# Design review: a minibinder against human protocadherin gamma-A7

The target is a cadherin domain of human protocadherin gamma-A7.

Target sequence: LTEEINVKIMENTAPGVRFPLSEAGDPDVGTNSLQSYQLSPNRHFSLAVQSGDDETKYPELVLERVLDREEERVHHLVLTASDGGDPPRSSTAHIQVTVVDVNDHTPVF

Starting binder sequence: SRIIRRLVRRLQRFMHYAADTVEESADNITEEEFREILRRYYRLRYKIMKAIKNSKSKKKRKYLRLILQNLQQARQYIIQQYRASVRRRQQQ

A model of the two together, with the target as the first chain:
């Protein structure tokens, strides 16, 4: 029922790197244009929203803190999209960020 | 935009496919697996580049370039993992 977004991010990704998200909500965007996006509270990611020429909103996930796969391998986030209807309608997407190990040759001792 | 939505979803699917291949094959990524990942990479890259060329909107092109940048980073990750896998096989 709720859309899922799966993002794979390498553990060694520098803060500031942006990741495009699909537009949240139904493709049937009719006369009630999408007005806002909100990202659930968390310590590692922020949301940036870019406006297109046709008032389309393009959400981006922004890495704010270095990831540590041993601390948290999977980050669960909720993206909420709201339109400007009366009453406003909203939809949610669950974002699962999987931290991918950078597999280097690991020395023994 | 329908094309941007489609390309973002294709990027996410590519990332899944590539990461799953690396994770499942671990230290023994085959040449066939690597070639298939690259085949999918170039197919998607072509679609993104075509979308950039056809777009009249500066803002739309900027977002498409972000998608391309993410795809290029994934390619670098896959090459690194494959090279490490080959190196490991040569060391026994």
């Amino acid at each position: 029922l709720t859309e899922e977004i799966n993002v794979k991010i390498m553990e060694n990704t520098a803060p500031g790197v942006r990741f495009p998200l699909s537009e949240a909500g139904d493709p049937d965007v009719g006369t009630n244009s999408l007005q806002s996006y909100q990202l659930s509270p968390n310590r590692h990611f922020s949301l940036a929203v870019q406006s297109g020429d046709d008032e389309t909103k393009y959400p981006e996930l922004v890495l704010e803190r270095v990831l540590d796969r041993e601390e948290e391998r999977v980050h669960h986030l909720v993206l909420t999209a709201s339109d400007g209807g009366d009453p406003p309608r909203s939809s949610t997407a669950h974002i699962q960020v999987t931290v991918v190990d950078v597999n280097d040759h690991t020395p023994v001792f | 935009s329908r094309i941007i939505r489609r390309l973002v979803r294709r990027l996410q699917r590519f990332m899944h496919y590539a990461a799953d291949t690396v994770e499942e094959s671990a230290d023994n990524i085959t040449e066939e697996e690597f070639r298939e990942i690259l085949r999918r990479y170039y197919r998607l890259r072509y679609k993104i580049m075509k979308a950039i060329k056809n777009s009249k909107s500066k803002k739309k092109r900027k977002y498409l370039r972000l998608i391309l940048q993410n795809l290029q980073q994934a390619r670098q990750y896959i090459i690194q993992q494959y090279r490490a896998s080959v190196r490991r096989r040569q060391q026994q």

All structures and outcomes here are computed predictions, untested by experiment.

## Candidate 1: Ala19 to Phe and Tyr63 to Phe

With binder Ala19 and Tyr63 both changed to Phe, predicted affinity rises over the starting design. In helix 1, the new Phe19 keeps alanine's contact with target Lys8 and also reaches target Val100. In helix 3, Phe63 still lies against target Pro20, Tyr58 and Glu60, but gives up tyrosine's hydrogen bonds to the backbone of target Leu21 and Pro59. Added nonpolar contact may explain the gain, though neither mutation is tested alone. Both are carried forward.

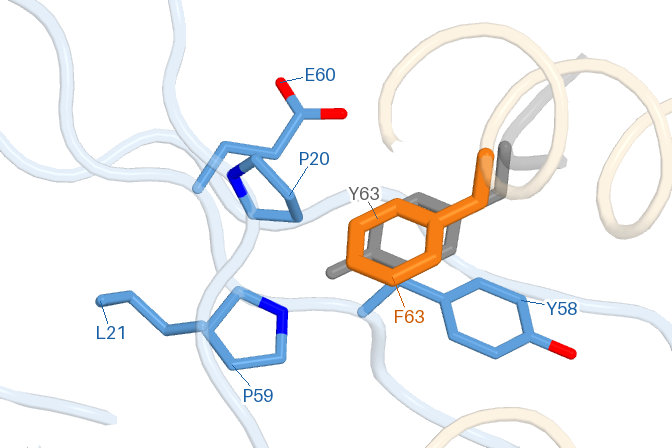
Binder Tyr63 (gray) to Phe (orange), with target Pro20, Leu21, Tyr58, Pro59 and Glu60 in blue. Throughout, dashed lines are the polar contacts of just the one model drawn; the description keeps to bonds found in a majority of the models.

## Candidate 2: Val8 to Leu

Changing binder Val8 to Leu greatly weakens predicted binding relative to the best design so far. Leucine meets the same target residues, Pro20, Leu21 and Ser22, but binder Arg9 loses its salt bridge to target Glu3 and binder Leu11 leaves target Pro20. The longer side chain may push helix 1 out of position. Val8 stays.

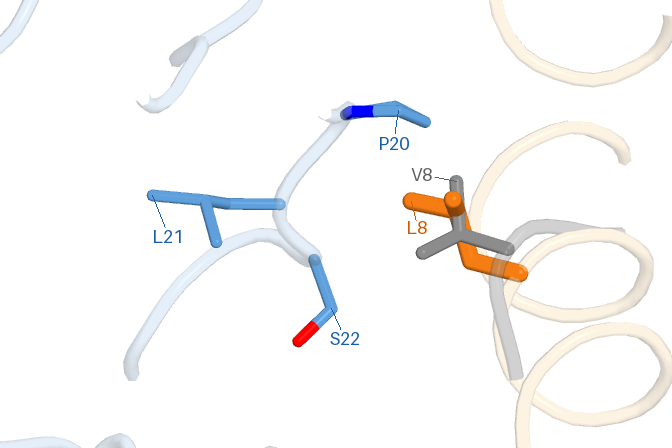
Binder Val8 to Leu beside target Pro20, Leu21 and Ser22.

## Candidate 3: Val8 to Met and Leu66 to Met

For binder Val8 to Met with Leu66 to Met, the result is a large loss in predicted binding, and the binder cannot be placed reliably. Both original residues touch target Pro20, and Leu66 also meets target Arg18 and Glu60. Flexible methionines may fit this patch less well than branched side chains, but their effects cannot be separated. Neither is kept.

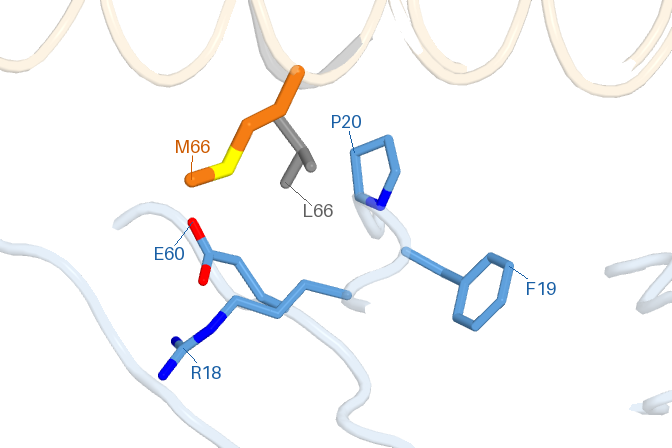
Binder Leu66 to Met, overlaid on the earlier pose, near target Arg18, Phe19, Pro20 and Glu60.

## Candidate 4: Ala84 to Arg

For the binder's Ala84 to Arg variant, predicted affinity stays about level. Alanine has no consistent contact from this part of helix 3, while arginine reaches Asn103 in a target loop. That peripheral contact appears to add little, and the mutation is not adopted.

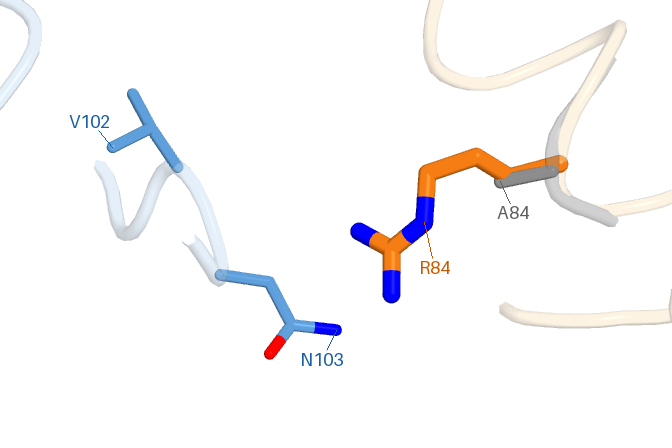
Binder Ala84 to Arg beside target Val102 and Asn103.

## Candidate 5: Ser1 to Arg and Arg88 to His

Changing binder Ser1 to Arg and Arg88 to His leaves predicted binding essentially unchanged. Position 1 loses its backbone hydrogen bond to target Glu23, and position 88 loses its contact with target His105, while binder Gln81 picks up target Asn103. These contacts near the binder's ends seem dispensable. The best design so far stands.

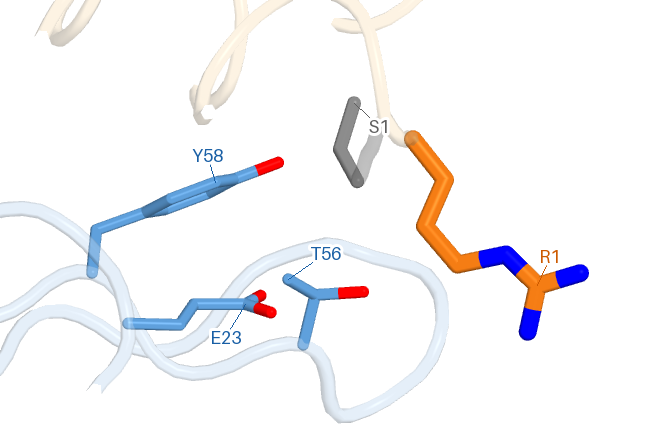
Binder Ser1 to Arg near target Glu23, Thr56 and Tyr58.

## Candidate 6: Glu23 to Gln and Phe63 to Ala

Binder Glu23 to Gln with Phe63 to Ala gives a large predicted loss in binding, with no dependable model of the complex. Binder Glu23 only grazes target Val100, whereas the Phe63 ring covers target Pro20, Tyr58 and Glu60. Removing the ring is the likelier cause, although the charge change could contribute. Both mutations are dropped.

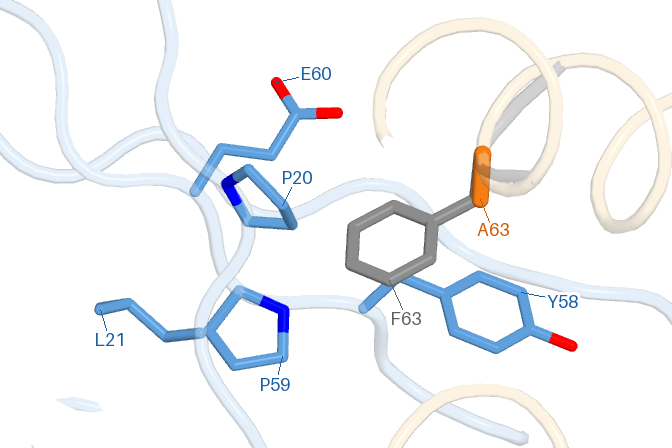
Binder Phe63 to Ala, overlaid on the earlier pose, with target Pro20, Tyr58 and Glu60.

## Candidate 7: Ile4 to Val and Phe19 to Tyr

With binder Ile4 to Val and Phe19 to Tyr, predicted affinity holds roughly steady. The smaller valine still touches target Tyr58, and tyrosine keeps the ring's contacts with target Lys8 and Val100. The added hydroxyl seems tolerated without offering an advantage. Neither mutation is carried forward.

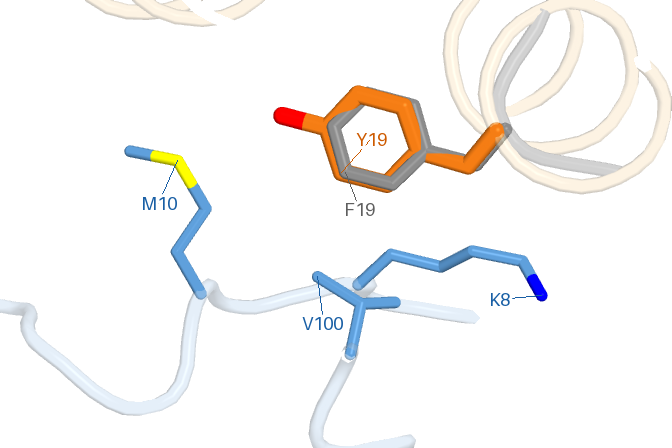
Binder Phe19 to Tyr beside target Lys8, Met10 and Val100.

## Candidate 8: Leu66 to Lys

Mutating binder Leu66 to Lys sharply weakens predicted binding and leaves the binder's placement uncertain. Leucine rests against target Arg18, Pro20 and Glu60. Lysine could in principle pair with the glutamate, but it also brings positive charge near the arginine and removes branched hydrocarbon from the proline, which may cost more. Leu66 stays.

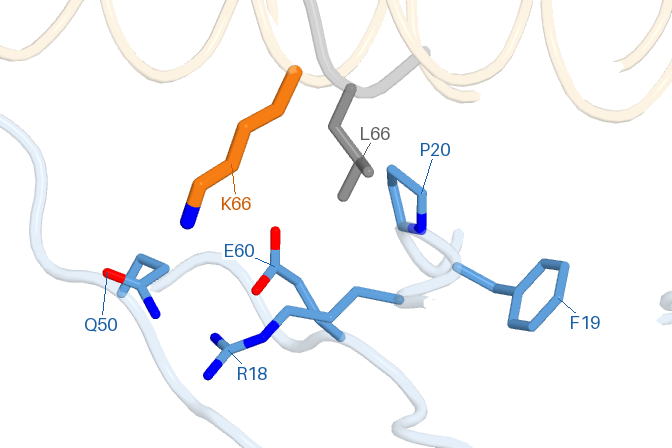
Binder Leu66 to Lys among target Arg18, Phe19, Pro20, Gln50 and Glu60.

## Candidate 9: Lys59 to His and Phe63 to Asn

For binder Lys59 to His with Phe63 to Asn, the computed result is a large loss in binding, and no trustworthy complex emerges. In the best design so far, Lys59 touches target Gly52 and hydrogen bonds to the backbone of target Ser51. Small, polar asparagine probably cannot replace the ring against target Pro20 and Tyr58. This agrees with candidate 6, though position 63 again does not change alone. Neither mutation is kept.

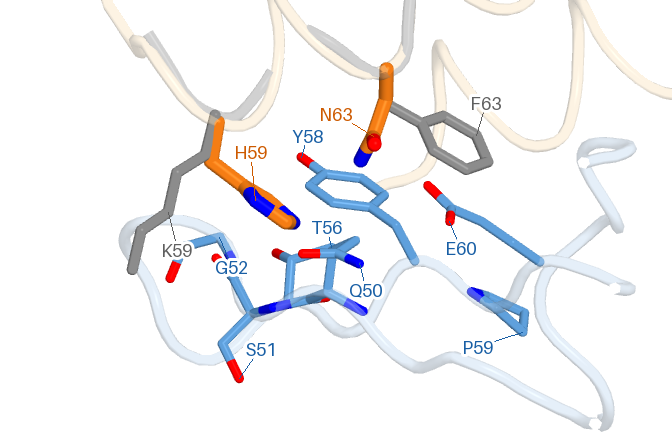
Binder Phe63 to Asn and Lys59 to His, overlaid on the earlier pose, near target Ser51, Gly52, Tyr58 and Glu60.

## Candidate 10: Met15 to Asn and Asn70 to Asp

With binder Met15 to Asn and Asn70 to Asp, predicted affinity falls steeply and the binding mode is unresolved. Met15 only brushes target Lys8, but Asn70 hydrogen bonds to the backbone of target Arg18 and lies against target Phe19 and Pro20. Aspartate adds a charge and lacks the amide's hydrogen bond donor, while asparagine at 15 may destabilize the helix. Either could matter, and both are dropped.

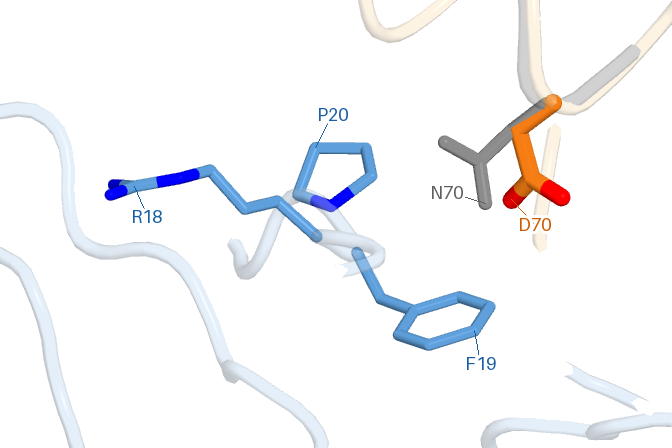
Binder Asn70 to Asp, overlaid on the earlier pose, beside target Arg18, Phe19 and Pro20.

## Candidate 11: Asn70 to Leu

Changing binder Asn70 to Leu makes predicted binding far weaker, with no reliable placement on the target. Leucine is similar in size, but its side chain cannot hydrogen bond to the backbone of target Arg18. Together with candidate 10, this suggests that the site needs a neutral polar amide. Asn70 stays.

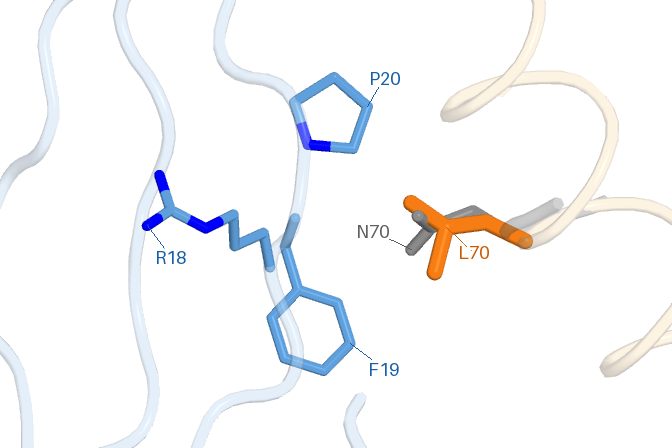
Binder Asn70 to Leu, overlaid on the earlier pose, beside target Arg18, Phe19 and Pro20.

## Candidate 12: Ile4 to Val and Met15 to Tyr

Binder Ile4 to Val with Met15 to Tyr produces a large loss in predicted binding. Valine retains target Tyr58, tyrosine meets target Lys8 more fully than methionine does, and binder Lys60 gains contact with target Tyr58. These contacts do not explain the loss. Val4 is tolerated in candidate 7, which casts suspicion on Tyr15 without isolating it. Neither is adopted.

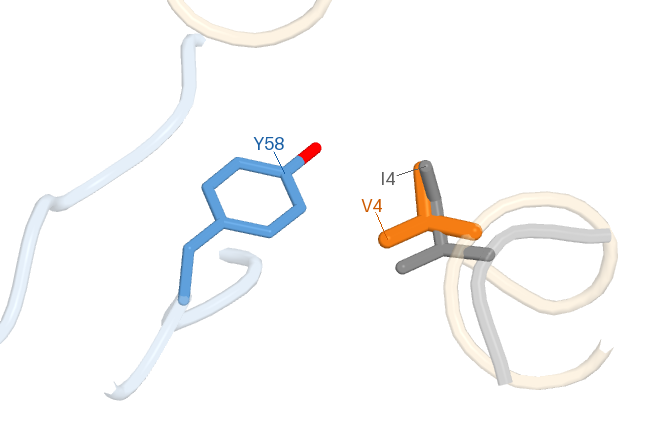
Binder Ile4 to Val beside target Tyr58.

## Candidate 13: Arg5 to Met and Val8 to Ile

With binder Arg5 to Met and Val8 to Ile, predicted affinity drops far below that of the best design so far. Position 5 trades a salt bridge to target Glu3 and a hydrogen bond to the backbone of target Gly25 for contact with target Glu23 and Tyr58. Isoleucine keeps valine's partners, but binder Leu11 leaves target Pro20, as in candidate 2, and binder Lys59 loses its hydrogen bond to target Ser51. Lost polar contacts and crowding at position 8 are both plausible causes. The pair is discarded.

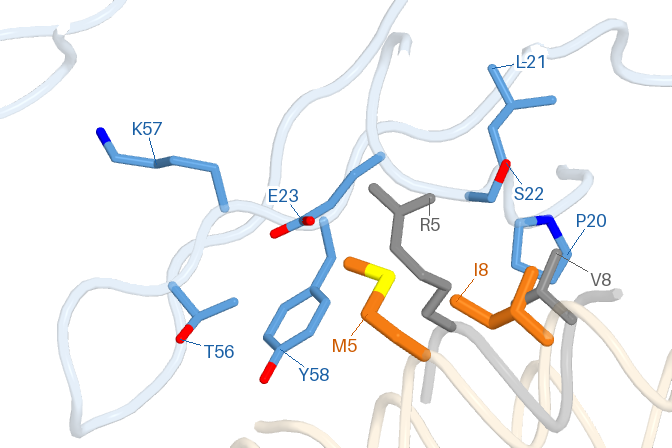
Binder Arg5 to Met and Val8 to Ile near target Pro20, Leu21, Ser22, Glu23 and Tyr58.

## Candidate 14: Leu66 to Tyr

Mutating binder Leu66 to Tyr greatly weakens predicted binding, and the complex cannot be modelled with confidence. The rigid ring may be too large for leucine's place against target Arg18, Pro20 and Glu60. With the methionine and lysine variants, this suggests a preference for leucine's compact, nonpolar shape. Leu66 is retained.

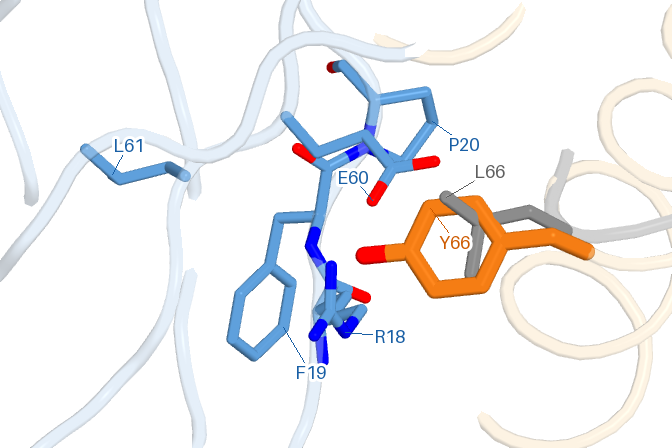
Binder Leu66 to Tyr, overlaid on the earlier pose, among target Arg18, Phe19, Pro20, Glu60 and Leu61.

## Candidate 15: Met15 to Leu and Phe19 to Ile

For binder Met15 to Leu with Phe19 to Ile, the result is a large predicted loss in binding and no settled pose. Both original residues touch target Lys8, Met15 only lightly, and the ring extends to target Val100. Isoleucine may lack that reach, but every candidate that alters Met15 also fares badly, so the cause remains open. Neither mutation is kept.

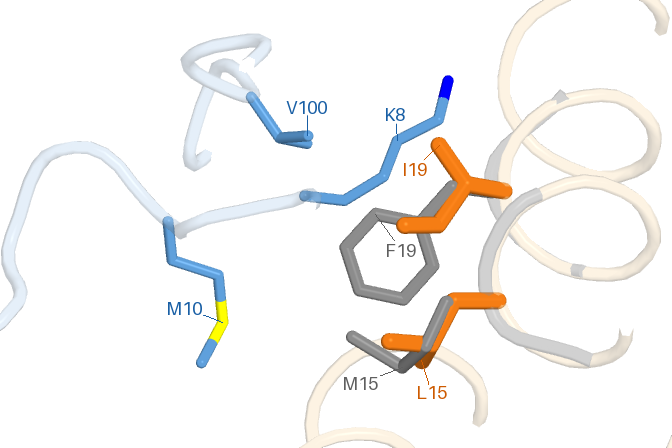
Binder Phe19 to Ile and Met15 to Leu, overlaid on the earlier pose, near target Lys8, Met10 and Val100.

## Candidate 16: Gln12 to Tyr

For the binder's Gln12 to Tyr variant, predicted affinity rises over the best design so far. From helix 1, glutamine only skims target Ile5, Asn6, Pro20 and Ser22. Tyrosine settles against target Ile5, Asn6, Val7 and Pro20 and hydrogen bonds to that proline's backbone. Filling this loosely occupied space apparently outweighs losing binder Ile4's contact with target Tyr58 and binder Lys59's hydrogen bond to target Ser51. Tyr12 is carried forward.

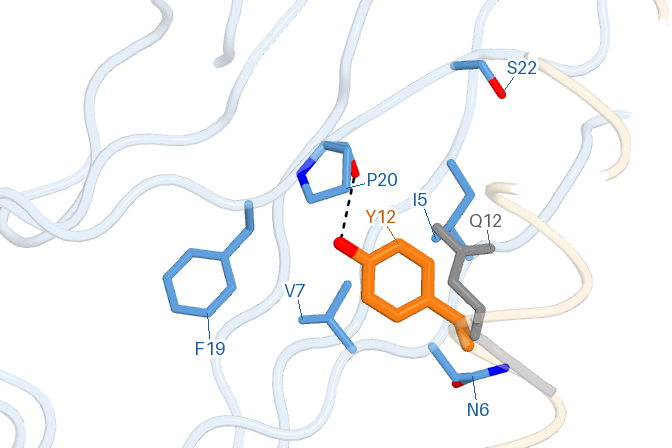
Binder Gln12 to Tyr among target Ile5, Asn6, Val7, Phe19, Pro20 and Ser22.

## Candidate 17: Lys59 to Ala and Ala84 to Arg

Changing binder Lys59 to Ala and Ala84 to Arg leaves predicted binding about the same. Position 59 exchanges target Gly52 for target Tyr58. Position 84, now faintly touching target Asn103 and Asp104, rests against that asparagine once it becomes arginine. Since Arg84 is also neutral in candidate 4, the Lys59 side chain seems to contribute little. Neither mutation is adopted.

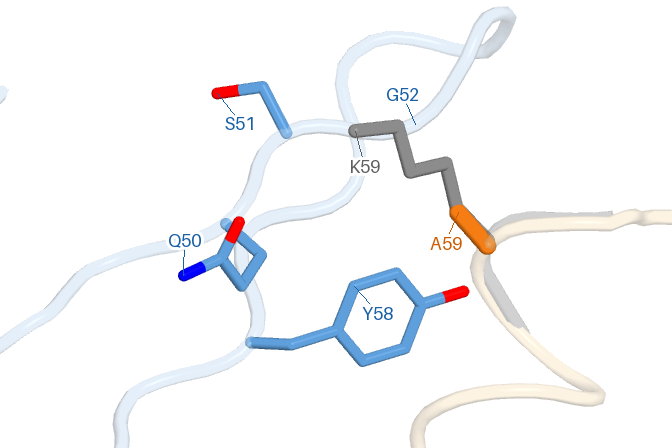
Binder Lys59 to Ala near target Gln50, Ser51, Gly52 and Tyr58.

## The final design: Gln12 to Tyr, Ala19 to Phe and Tyr63 to Phe

Candidate 16 is the best overall, with far better predicted binding than the starting design and a confidently modelled interface.

Final binder sequence: SRIIRRLVRRLYRFMHYAFDTVEESADNITEEEFREILRRYYRLRYKIMKAIKNSKSKKKRKFLRLILQNLQQARQYIIQQYRASVRRRQQQ

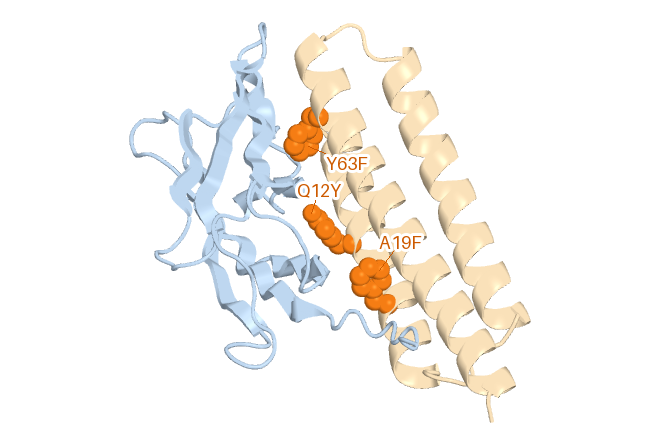
The final complex, with the target in pale blue, the binder in pale orange and the side chains that differ from the start as orange spheres.

## What this target wants from a binder

The predictions favor a close fit around target Pro20, supplied by binder Val8, Leu11 and Tyr12 on helix 1 and Phe63, Leu66, Ile67 and Asn70 on helix 3. The preferred side chains are a small branched one at 8, an aromatic ring at 63 and leucine at 66. Tyrosine at 12 and asparagine at 70 combine close contact with hydrogen bonds to the target backbone.

Beside this core, the predictions favor Phe or Tyr at binder position 19, against target Lys8 and Val100. The final model also places binder Tyr77 against target Met10, Val100 and Val102, with salt bridges from binder Arg9, Asp20 and Arg87 to target Glu3, Lys8 and Asp104, respectively. No candidate tests those binder residues.

The clearest changes to avoid are extra bulk at binder position 8, lysine or a large ring at 66, and loss of the amide at 70. Paired mutations also argue, less directly, against removing the rings at 19 and 63 or replacing Arg5 or Met15. Changes tried at peripheral positions 1, 84 and 88 make little difference to predicted binding.